Target, a stress-response A/B barrel domain-containing protein from Mycosphaerellales: MPIQRSTCFKLKSPEDAQNMIDAYKTVEQTQQRVSVPLQRAETDSRTYTESEHSTQDGKPYILSVRAHRTLDDPRSQGYNFIANTTFANMEDVKYYDEHCEAHQKLKVFAKDKVAGPPLVLHVET

Starting binder, a nanobody: EVQLVESGGGLVQPGGSLRLSCAASGFTFSSFAAIHWVRRAPGKGEELVARIWVETGVTYYADSVKGRFTISADISKNTAYLQMNSLRVEDTAVYYCARIELSSGFTPRLRYTVHWGQGTLVTVSS

Predicted starting complex, target first:
């Protein structure tokens, strides 16, 4: 059963909503199930590499990513932004939370834009 | 000179504890950094033991160490730690610290750098 996840944010400044939408577009573009490779070089000195991934380099696993500012409603309790992500199963949700570099980068970007932890809801669809 | 230096390894009896340290010099941990502990047991390949994303504190643990090992980072000391409790003979390995840093730009491709330390030996033996 597919899993739909709604992540609701309280953005400190509504002006940041477009930046958050753009960041979620980047999550859609760069998400993949293959983690950054961690293989120590055969040399015995400190190893520095510069590399890149894309969805073409790994296997994309998120079925859809959509993010929107919300309309005004006094019942919204301060939530003003929502991201809807769809996964094939809970294993992919766990990957998103534990391993996905694209998601982690999004969280770093969002940290100074949100007023507290997001509301996260999952449903089977 | 950019270095990651591991320390804290040694000989310990089963059930004992050790705390490994991974200190960065020549650079600081950025908000886009993740610190990893990777171990190589005799005759075996590399195993990712634990990871921490420095800014968010999000952690991952291998099933073989979950509940026994704790990873942490102290940004002010530019150091990450691996607390290893309830050690078993199977934990015997060289433990390497590795830093992955994602580029800060939002581009269609994820870009990253990797730095490795030299390793510290942990021997668990009765």
């Amino acid at each position: 059963m597919p899993i739909q996840r709604s992540t609701c944010f309280k953005l400190k400044s509504p002006e940041d909503a477009q930046n958050m939408i753009d960041a979620y577009k980047t999550v859609e573009q760069t998400q993949q199930r293959v983690s950054v490779p961690l293989q120590r070089a055969e040399t015995d000195s400190r190893t520095y590499t510069e590399s890149e991934h894309s969805t073409q380099d790994g296997k994309p696993y998120i079925l859809s990513v959509r993010a929107h500012r919300t309309l005004d409603d006094p019942r919204s309790q301060g939530y003003n932004f929502i991201a809807n992500t769809t996964f094939a199963n809970m294993e992919d949700v766990k990957y998103y939370d534990e391993h996905c570099e694209a998601h982690q980068k999004l969280k770093v970007f969002a940290k100074d834009k949100v007023a507290g932890p997001p509301l996260v809801l999952h449903v089977e669809t | 000179e950019v270095q990651l230096v591991e320390s804290g390894g040694g000989l310990v009896q089963p059930g004992g504890s050790l705390r490994l340290s991974c200190a960065a010099s020549g650079f600081t941990f950025s908000s886009f950094a993740a610190i990893h502990w990777v171990r190589r047991a005799p005759g075996k390949g590399e195993e990712l033991v634990a990871r921490i994303w420095v800014e968010t504190g999000v952690t991952y643990y291998a099933d073989s160490v979950k509940g026994r090992f704790t990873i942490s980072a102290d940004i002010s000391k530019n150091t990450a730690y691996l607390q290893m409790n309830s050690l078993r003979v199977e934990d015997t390995a060289v433990y390497y610290c590795a830093r992955i840093e994602l580029s800060s730009g939002f581009t269609p491709r994820l870009r990253y750098t990797v730095h490795w330390g030299q390793g510290t030996l942990v021997t668990v033996s009765s």

The site spans a helical face, a strand and a loop. The binder's three recognition loops, CDR1 to CDR3, meet the helical face around target E98 to F109. CDR3 also pairs with the strand around target E50 to S54 and joins the framework against target loop residues V36 to R40.

Numbering runs sequentially along each chain, without an antibody scheme. All structures and binding effects here are computed, not measured.

## Round 1

What affinity change is expected from Y112→D with T113→V in CDR3?

Result: None to speak of, so the starting design stays. Binder Y112 packs against target V36, S51 and H53, and binder T113 against target Y48 and E50. Their replacements only graze the surface. New contacts with target P37 may compensate.

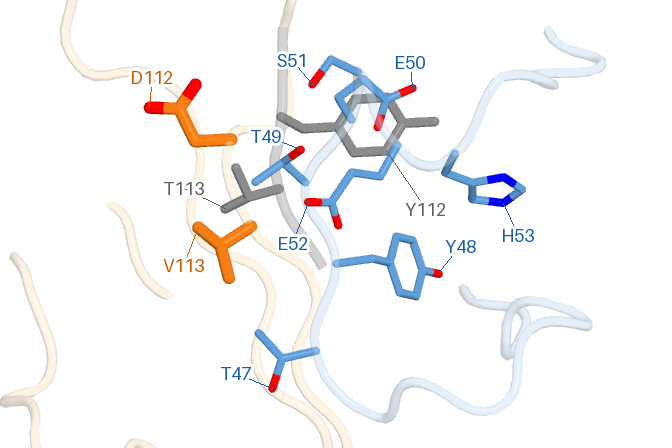
Y112→D and T113→V beside target T47 to H53, with old side chains gray, new ones orange and target residues blue. Here and below, any dashes link polar atoms that lie close in one sampled model; the text follows the consensus of the predictions, so the two can differ.

## Round 2

Is there any predicted binding benefit from R109→S in CDR3?

Result: No benefit, no harm, and it is not kept. Serine gives up a salt bridge to target E52 and packing against S54, suggesting that neither contributes much here.

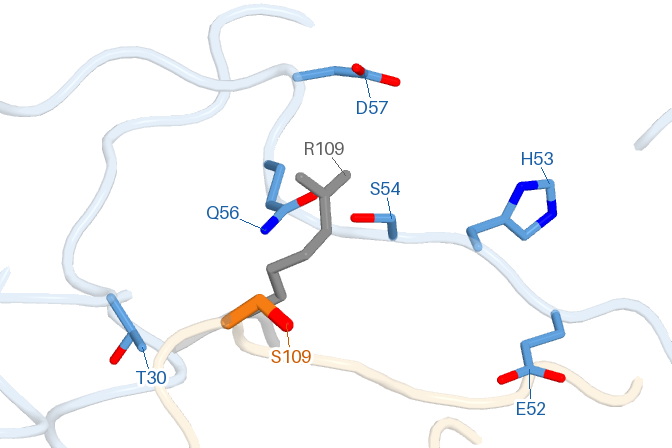
R109→S near target T30, E52 and S54.

## Round 3

How does A34→R in CDR1 change modelled affinity?

Result: It probably lowers it, so alanine stays. Alanine has no steady target contact, while arginine forms a salt bridge with target E101 and binder H36 loses target L38. Accommodating the long side chain may cost more than the charge pair returns.

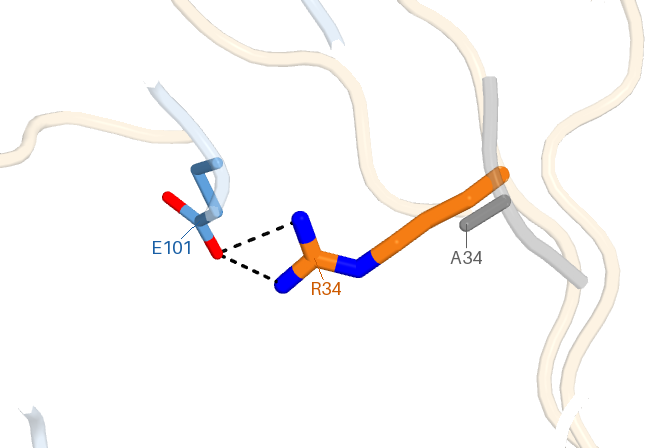
A34→R beside target E101.

## Round 4

What happens to predicted affinity with L110→R and T113→H in CDR3?

Result: It rises, making this the best design so far. Binder L110 packs against target T30 and E101 and pairs its backbone with H53. Arginine instead lies against target V34, H53 and E101, forming a salt bridge with the last. Binder H113 keeps target E50 but loses Y48. A positive charge plausibly suits the acidic neighbor better than leucine does, though neither mutation is tested alone.

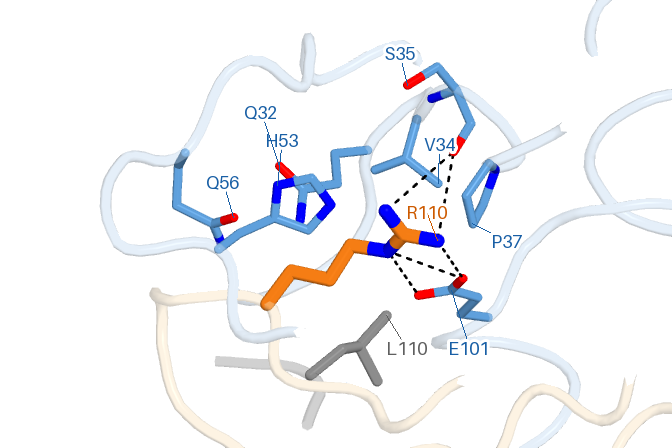
L110→R among target V34, H53 and E101.

## Round 5

If built, would a variant with A34→R in CDR1 and S103→P in CDR3 outbind the best design so far?

Result: Probably not; it is predicted to fall short, and both are dropped. Arginine again pairs with target E101. Proline, which restricts the backbone and lacks an amide hydrogen, loses serine's backbone hydrogen bond to target K105. Since A34→R is unfavorable alone, proline's share is unclear.

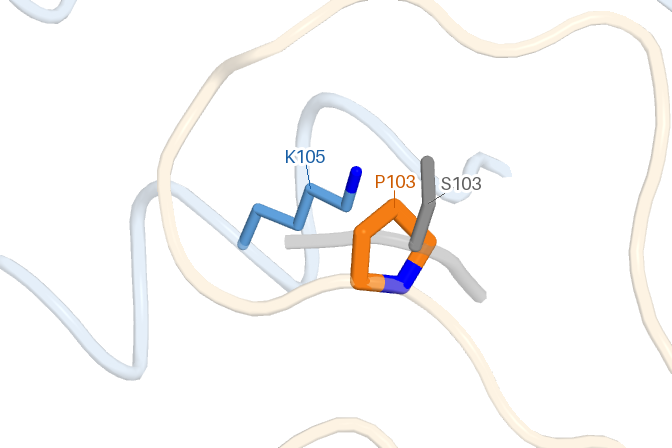
S103→P beside target K105.

## Round 6

Does R51→N in CDR2 leave binding unchanged?

Result: No, predicted binding goes down, so arginine stays. It hydrogen-bonds to target H99 and the E98 backbone, and also rests against H99. Asparagine scarcely reaches either, suggesting that this position needs length as well as polarity.

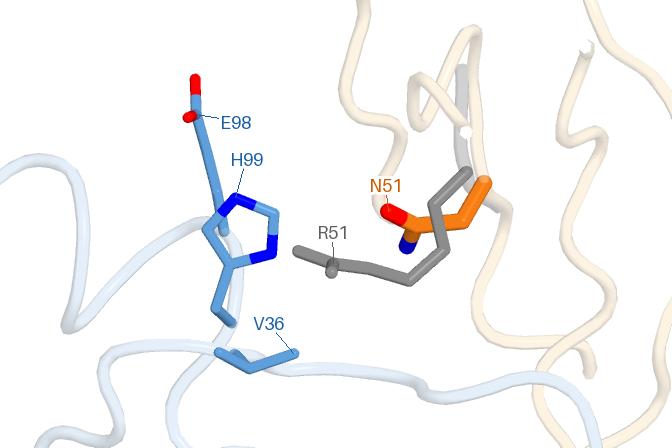
R51→N near target E98 and H99.

## Round 7

What affinity change is expected from I100→F with S103→G in CDR3?

Result: An increase, and both carry forward. Phenylalanine keeps isoleucine's contact with target P37 and adds E101, which binder W53 and R110 stop packing against. Glycine preserves the backbone hydrogen bond to target K105. The ring may fill space better, or glycine may let the loop settle; their effects are not separated.

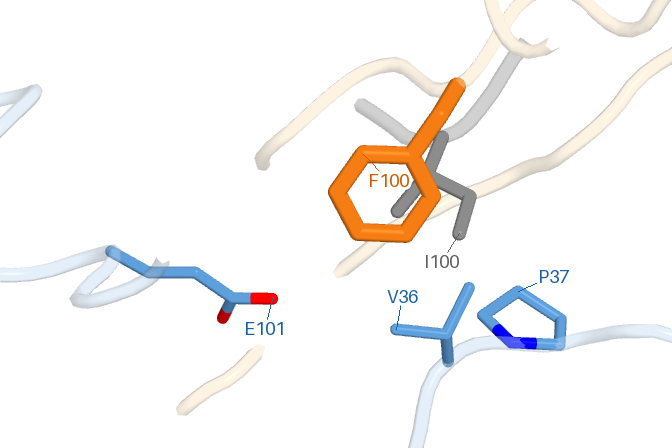
I100→F among target V36, P37 and E101.

## Round 8

Is there any binding benefit from L102→Y in CDR3?

Result: Yes, a predicted benefit, and it joins the best design so far. Leucine touches target E101 and K105, tyrosine only E101, so its own contacts do not explain the gain. The effect may be indirect: binder F32 gains target Q104, and binder W53 replaces R51 in bonding to the target E98 backbone.

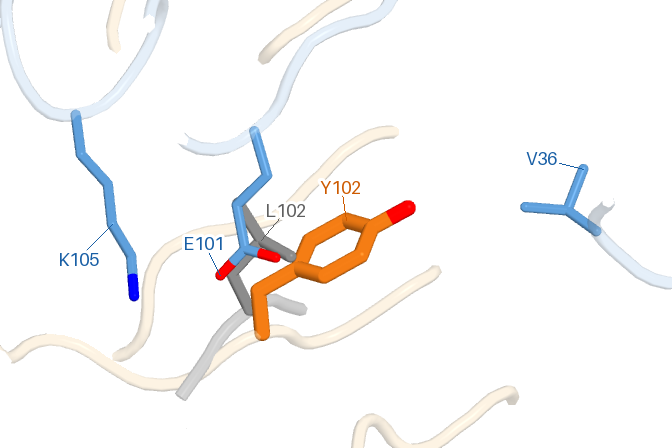
L102→Y near target V36, E101 and K105.

## Round 9

How do F100→L and F106→Y in CDR3 change modelled affinity?

Result: They probably lower it sharply, and neither is kept. Binder position 100 trades target V36 and P37 for L38. Position 106 keeps target T26 and K105 but loses A23, L106 and F109. Tyrosine's hydroxyl may suit that nonpolar patch poorly, though either mutation could drive the loss.

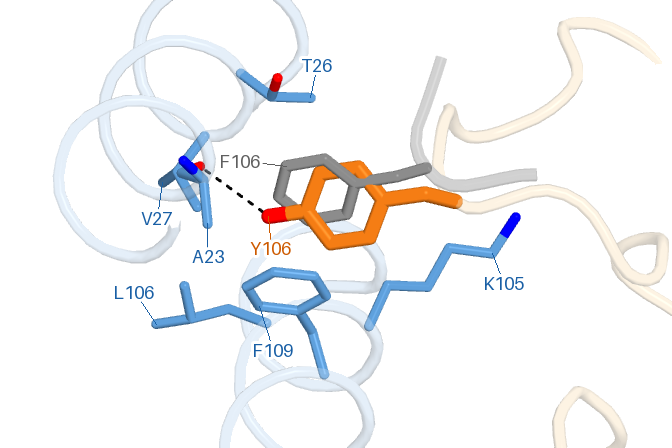
F106→Y among target A23, T26, K105, L106 and F109.

## Round 10

What happens to predicted affinity with V58→L in CDR2 and H115→L in CDR3?

Result: It falls steeply, so both are discarded. Binder position 58 still touches target Q104, and 115 still touches target E50. Leucine may be a poor neighbor for that acid, but the contacts do not explain so large a drop.

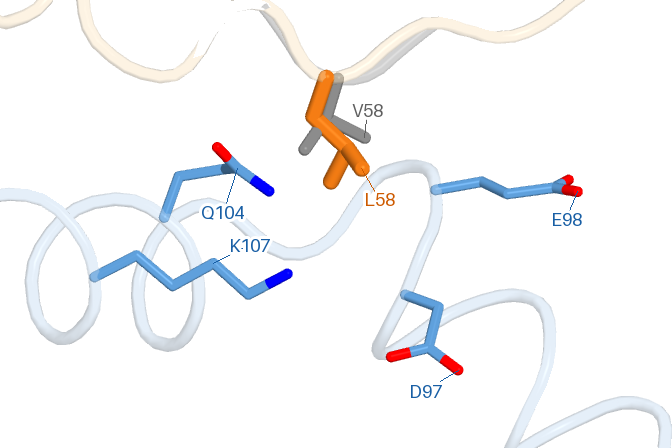
V58→L near target Q104 and K107.

## Round 11

If built, would a variant with R110→G and H113→T in CDR3 outbind the best design so far?

Result: Probably not; they are predicted to be even, and neither mutation is kept. By now binder R110 holds target T55 through its backbone, which glycine can also do. Threonine loses histidine's hydrogen bond and packing with target E52, perhaps offset by new contacts from binder T107 and P108.

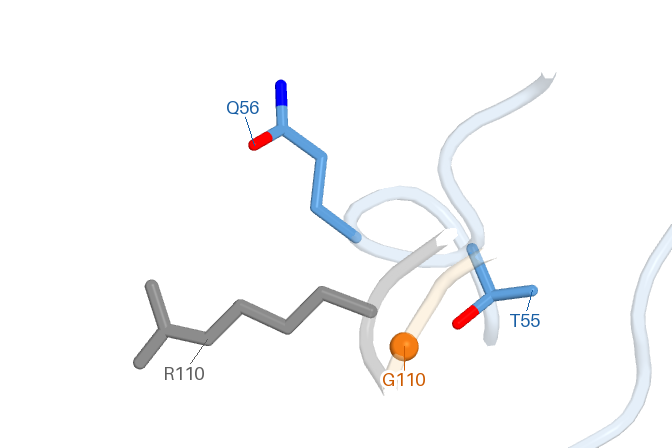
R110→G beside target T55 and Q56.

## Round 12

Does R109→S leave binding unchanged in the current CDR3?

Result: Yes, predicted binding is about the same, and arginine stays. Both residues bond to target T55 through the backbone, and serine's extra hydrogen bond to target E101 brings no evident gain. As in round 2, this side chain seems to matter little.

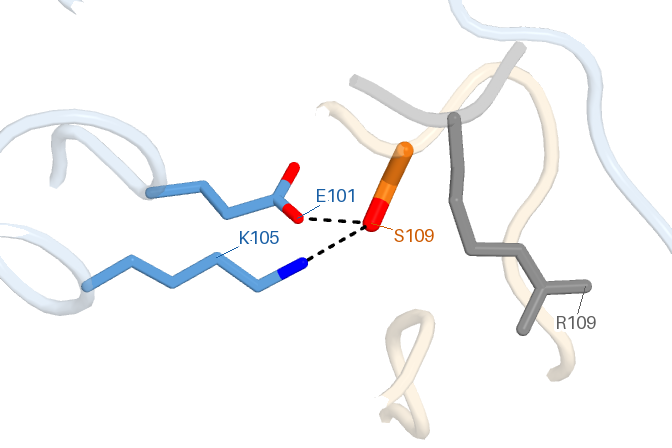
R109→S near target E101 and K105.

## Round 13

What affinity change is expected from Y102→K with Y112→I in CDR3?

Result: A large decrease, so both tyrosines stay. Binder Y102 rests against target E101, and binder Y112 against target P37, H53 and T55. The variant cannot be placed reliably on the target, so lost aromatic packing is only a possible explanation.

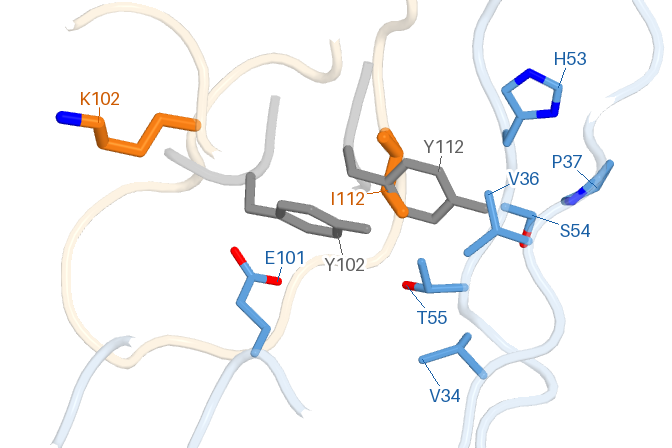
Y102→K and Y112→I near target P37, H53, T55 and E101.

## Round 14

Is there any binding benefit from V114→I in CDR3?

Result: None. It is a predicted liability, and valine stays. Isoleucine keeps the backbone pairing with target S51 but packs against P37 instead of H53, while binder H113 loses its hydrogen bond to target E52. The extra carbon may disturb the fit along the strand.

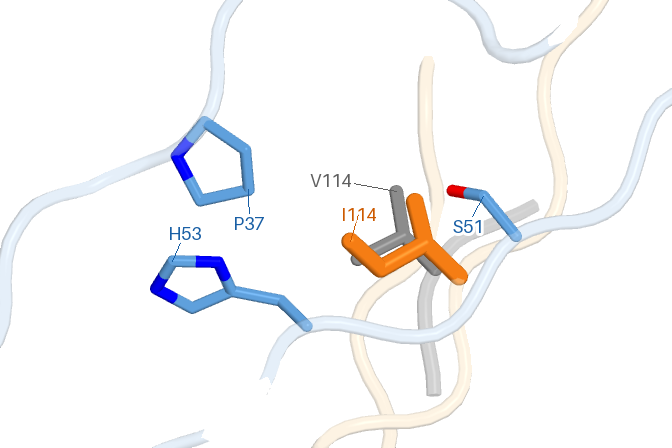
V114→I among target P37, S51 and H53.

## Round 15

How do Y102→N and Y112→N in CDR3 change modelled affinity?

Result: They probably lower it greatly, and both are dropped. The binder shifts, and both asparagines hydrogen-bond to target Q32. Binder position 112 loses its ring packing and pairs with target Q56 instead of H53. Small polar groups apparently cannot replace the two rings together.

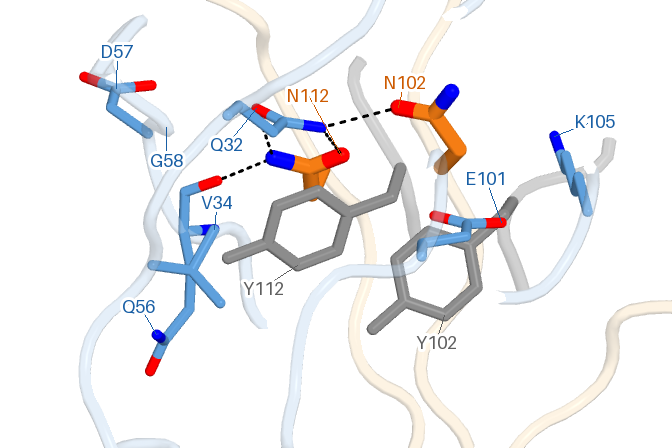
Y102→N and Y112→N near target Q32, Q56 and E101, with the old binder laid onto the new pose.

## Round 16

What happens to predicted affinity with F32→A in CDR1?

Result: It falls sharply, so phenylalanine stays. Its ring lies across target Q104, K105 and V108, whereas alanine makes no lasting contact. A few contacts elsewhere vanish too, suggesting that this ring anchors the binder on the helix.

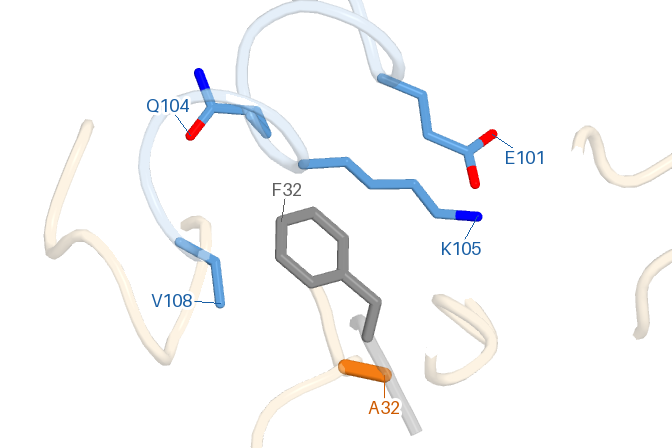
F32→A beside target Q104, K105 and V108.

## Round 17

If built, would a variant with G103→W and R110→Q in CDR3 outbind the best design so far?

Result: Probably not; it is predicted to fall far short, and neither is kept. Tryptophan makes a backbone hydrogen bond to target K105, which glycine now only brushes. Glutamine bonds to target E101, but binder positions 109 and 110 lose their backbone bonds to target T55. Tryptophan's bulk or glutamine's new partner may pull the loop out of place.

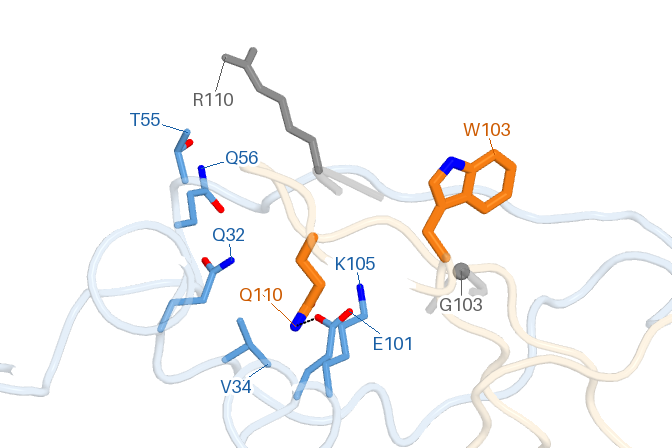
G103→W and R110→Q near target T55, E101 and K105.

## The resulting design

The best design overall carries I100→F, L102→Y, S103→G, L110→R and T113→H. It is predicted to bind far better than the start, with a confidently modelled interface.

Its sequence: EVQLVESGGGLVQPGGSLRLSCAASGFTFSSFAAIHWVRRAPGKGEELVARIWVETGVTYYADSVKGRFTISADISKNTAYLQMNSLRVEDTAVYYCARFEYGSGFTPRRRYHVHWGQGTLVTVSS

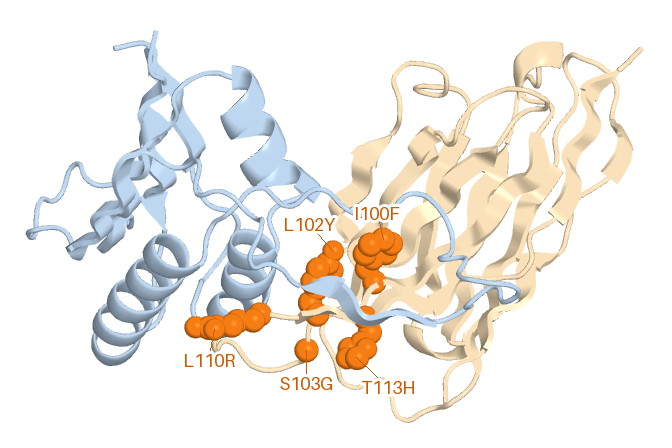
The whole complex, with the target pale blue, the binder pale orange and the mutated side chains as orange spheres.

## What this target wants

On the helical face, the predictions favor a ring at binder position 32, a long hydrogen-bond donor at 51 and tyrosine at 102. Paired mutations also support phenylalanine at 100 and 106, against nonpolar target patches, and glycine at 103.

Along the strand, they favor backbone pairing through binder positions 110, 112 and 114, with valine at 114. Side chains at 109, 110 and 113 allow some variation. Binder Y112 appears replaceable early, and its later importance cannot be separated from that of Y102.

The predictions argue against shrinking binder F32 or R51, placing arginine at 34, replacing Y102 and Y112 together, or combining leucines at 58 and 115. They reward a new salt bridge or hydrogen bond inconsistently, so the surrounding fit appears to matter more.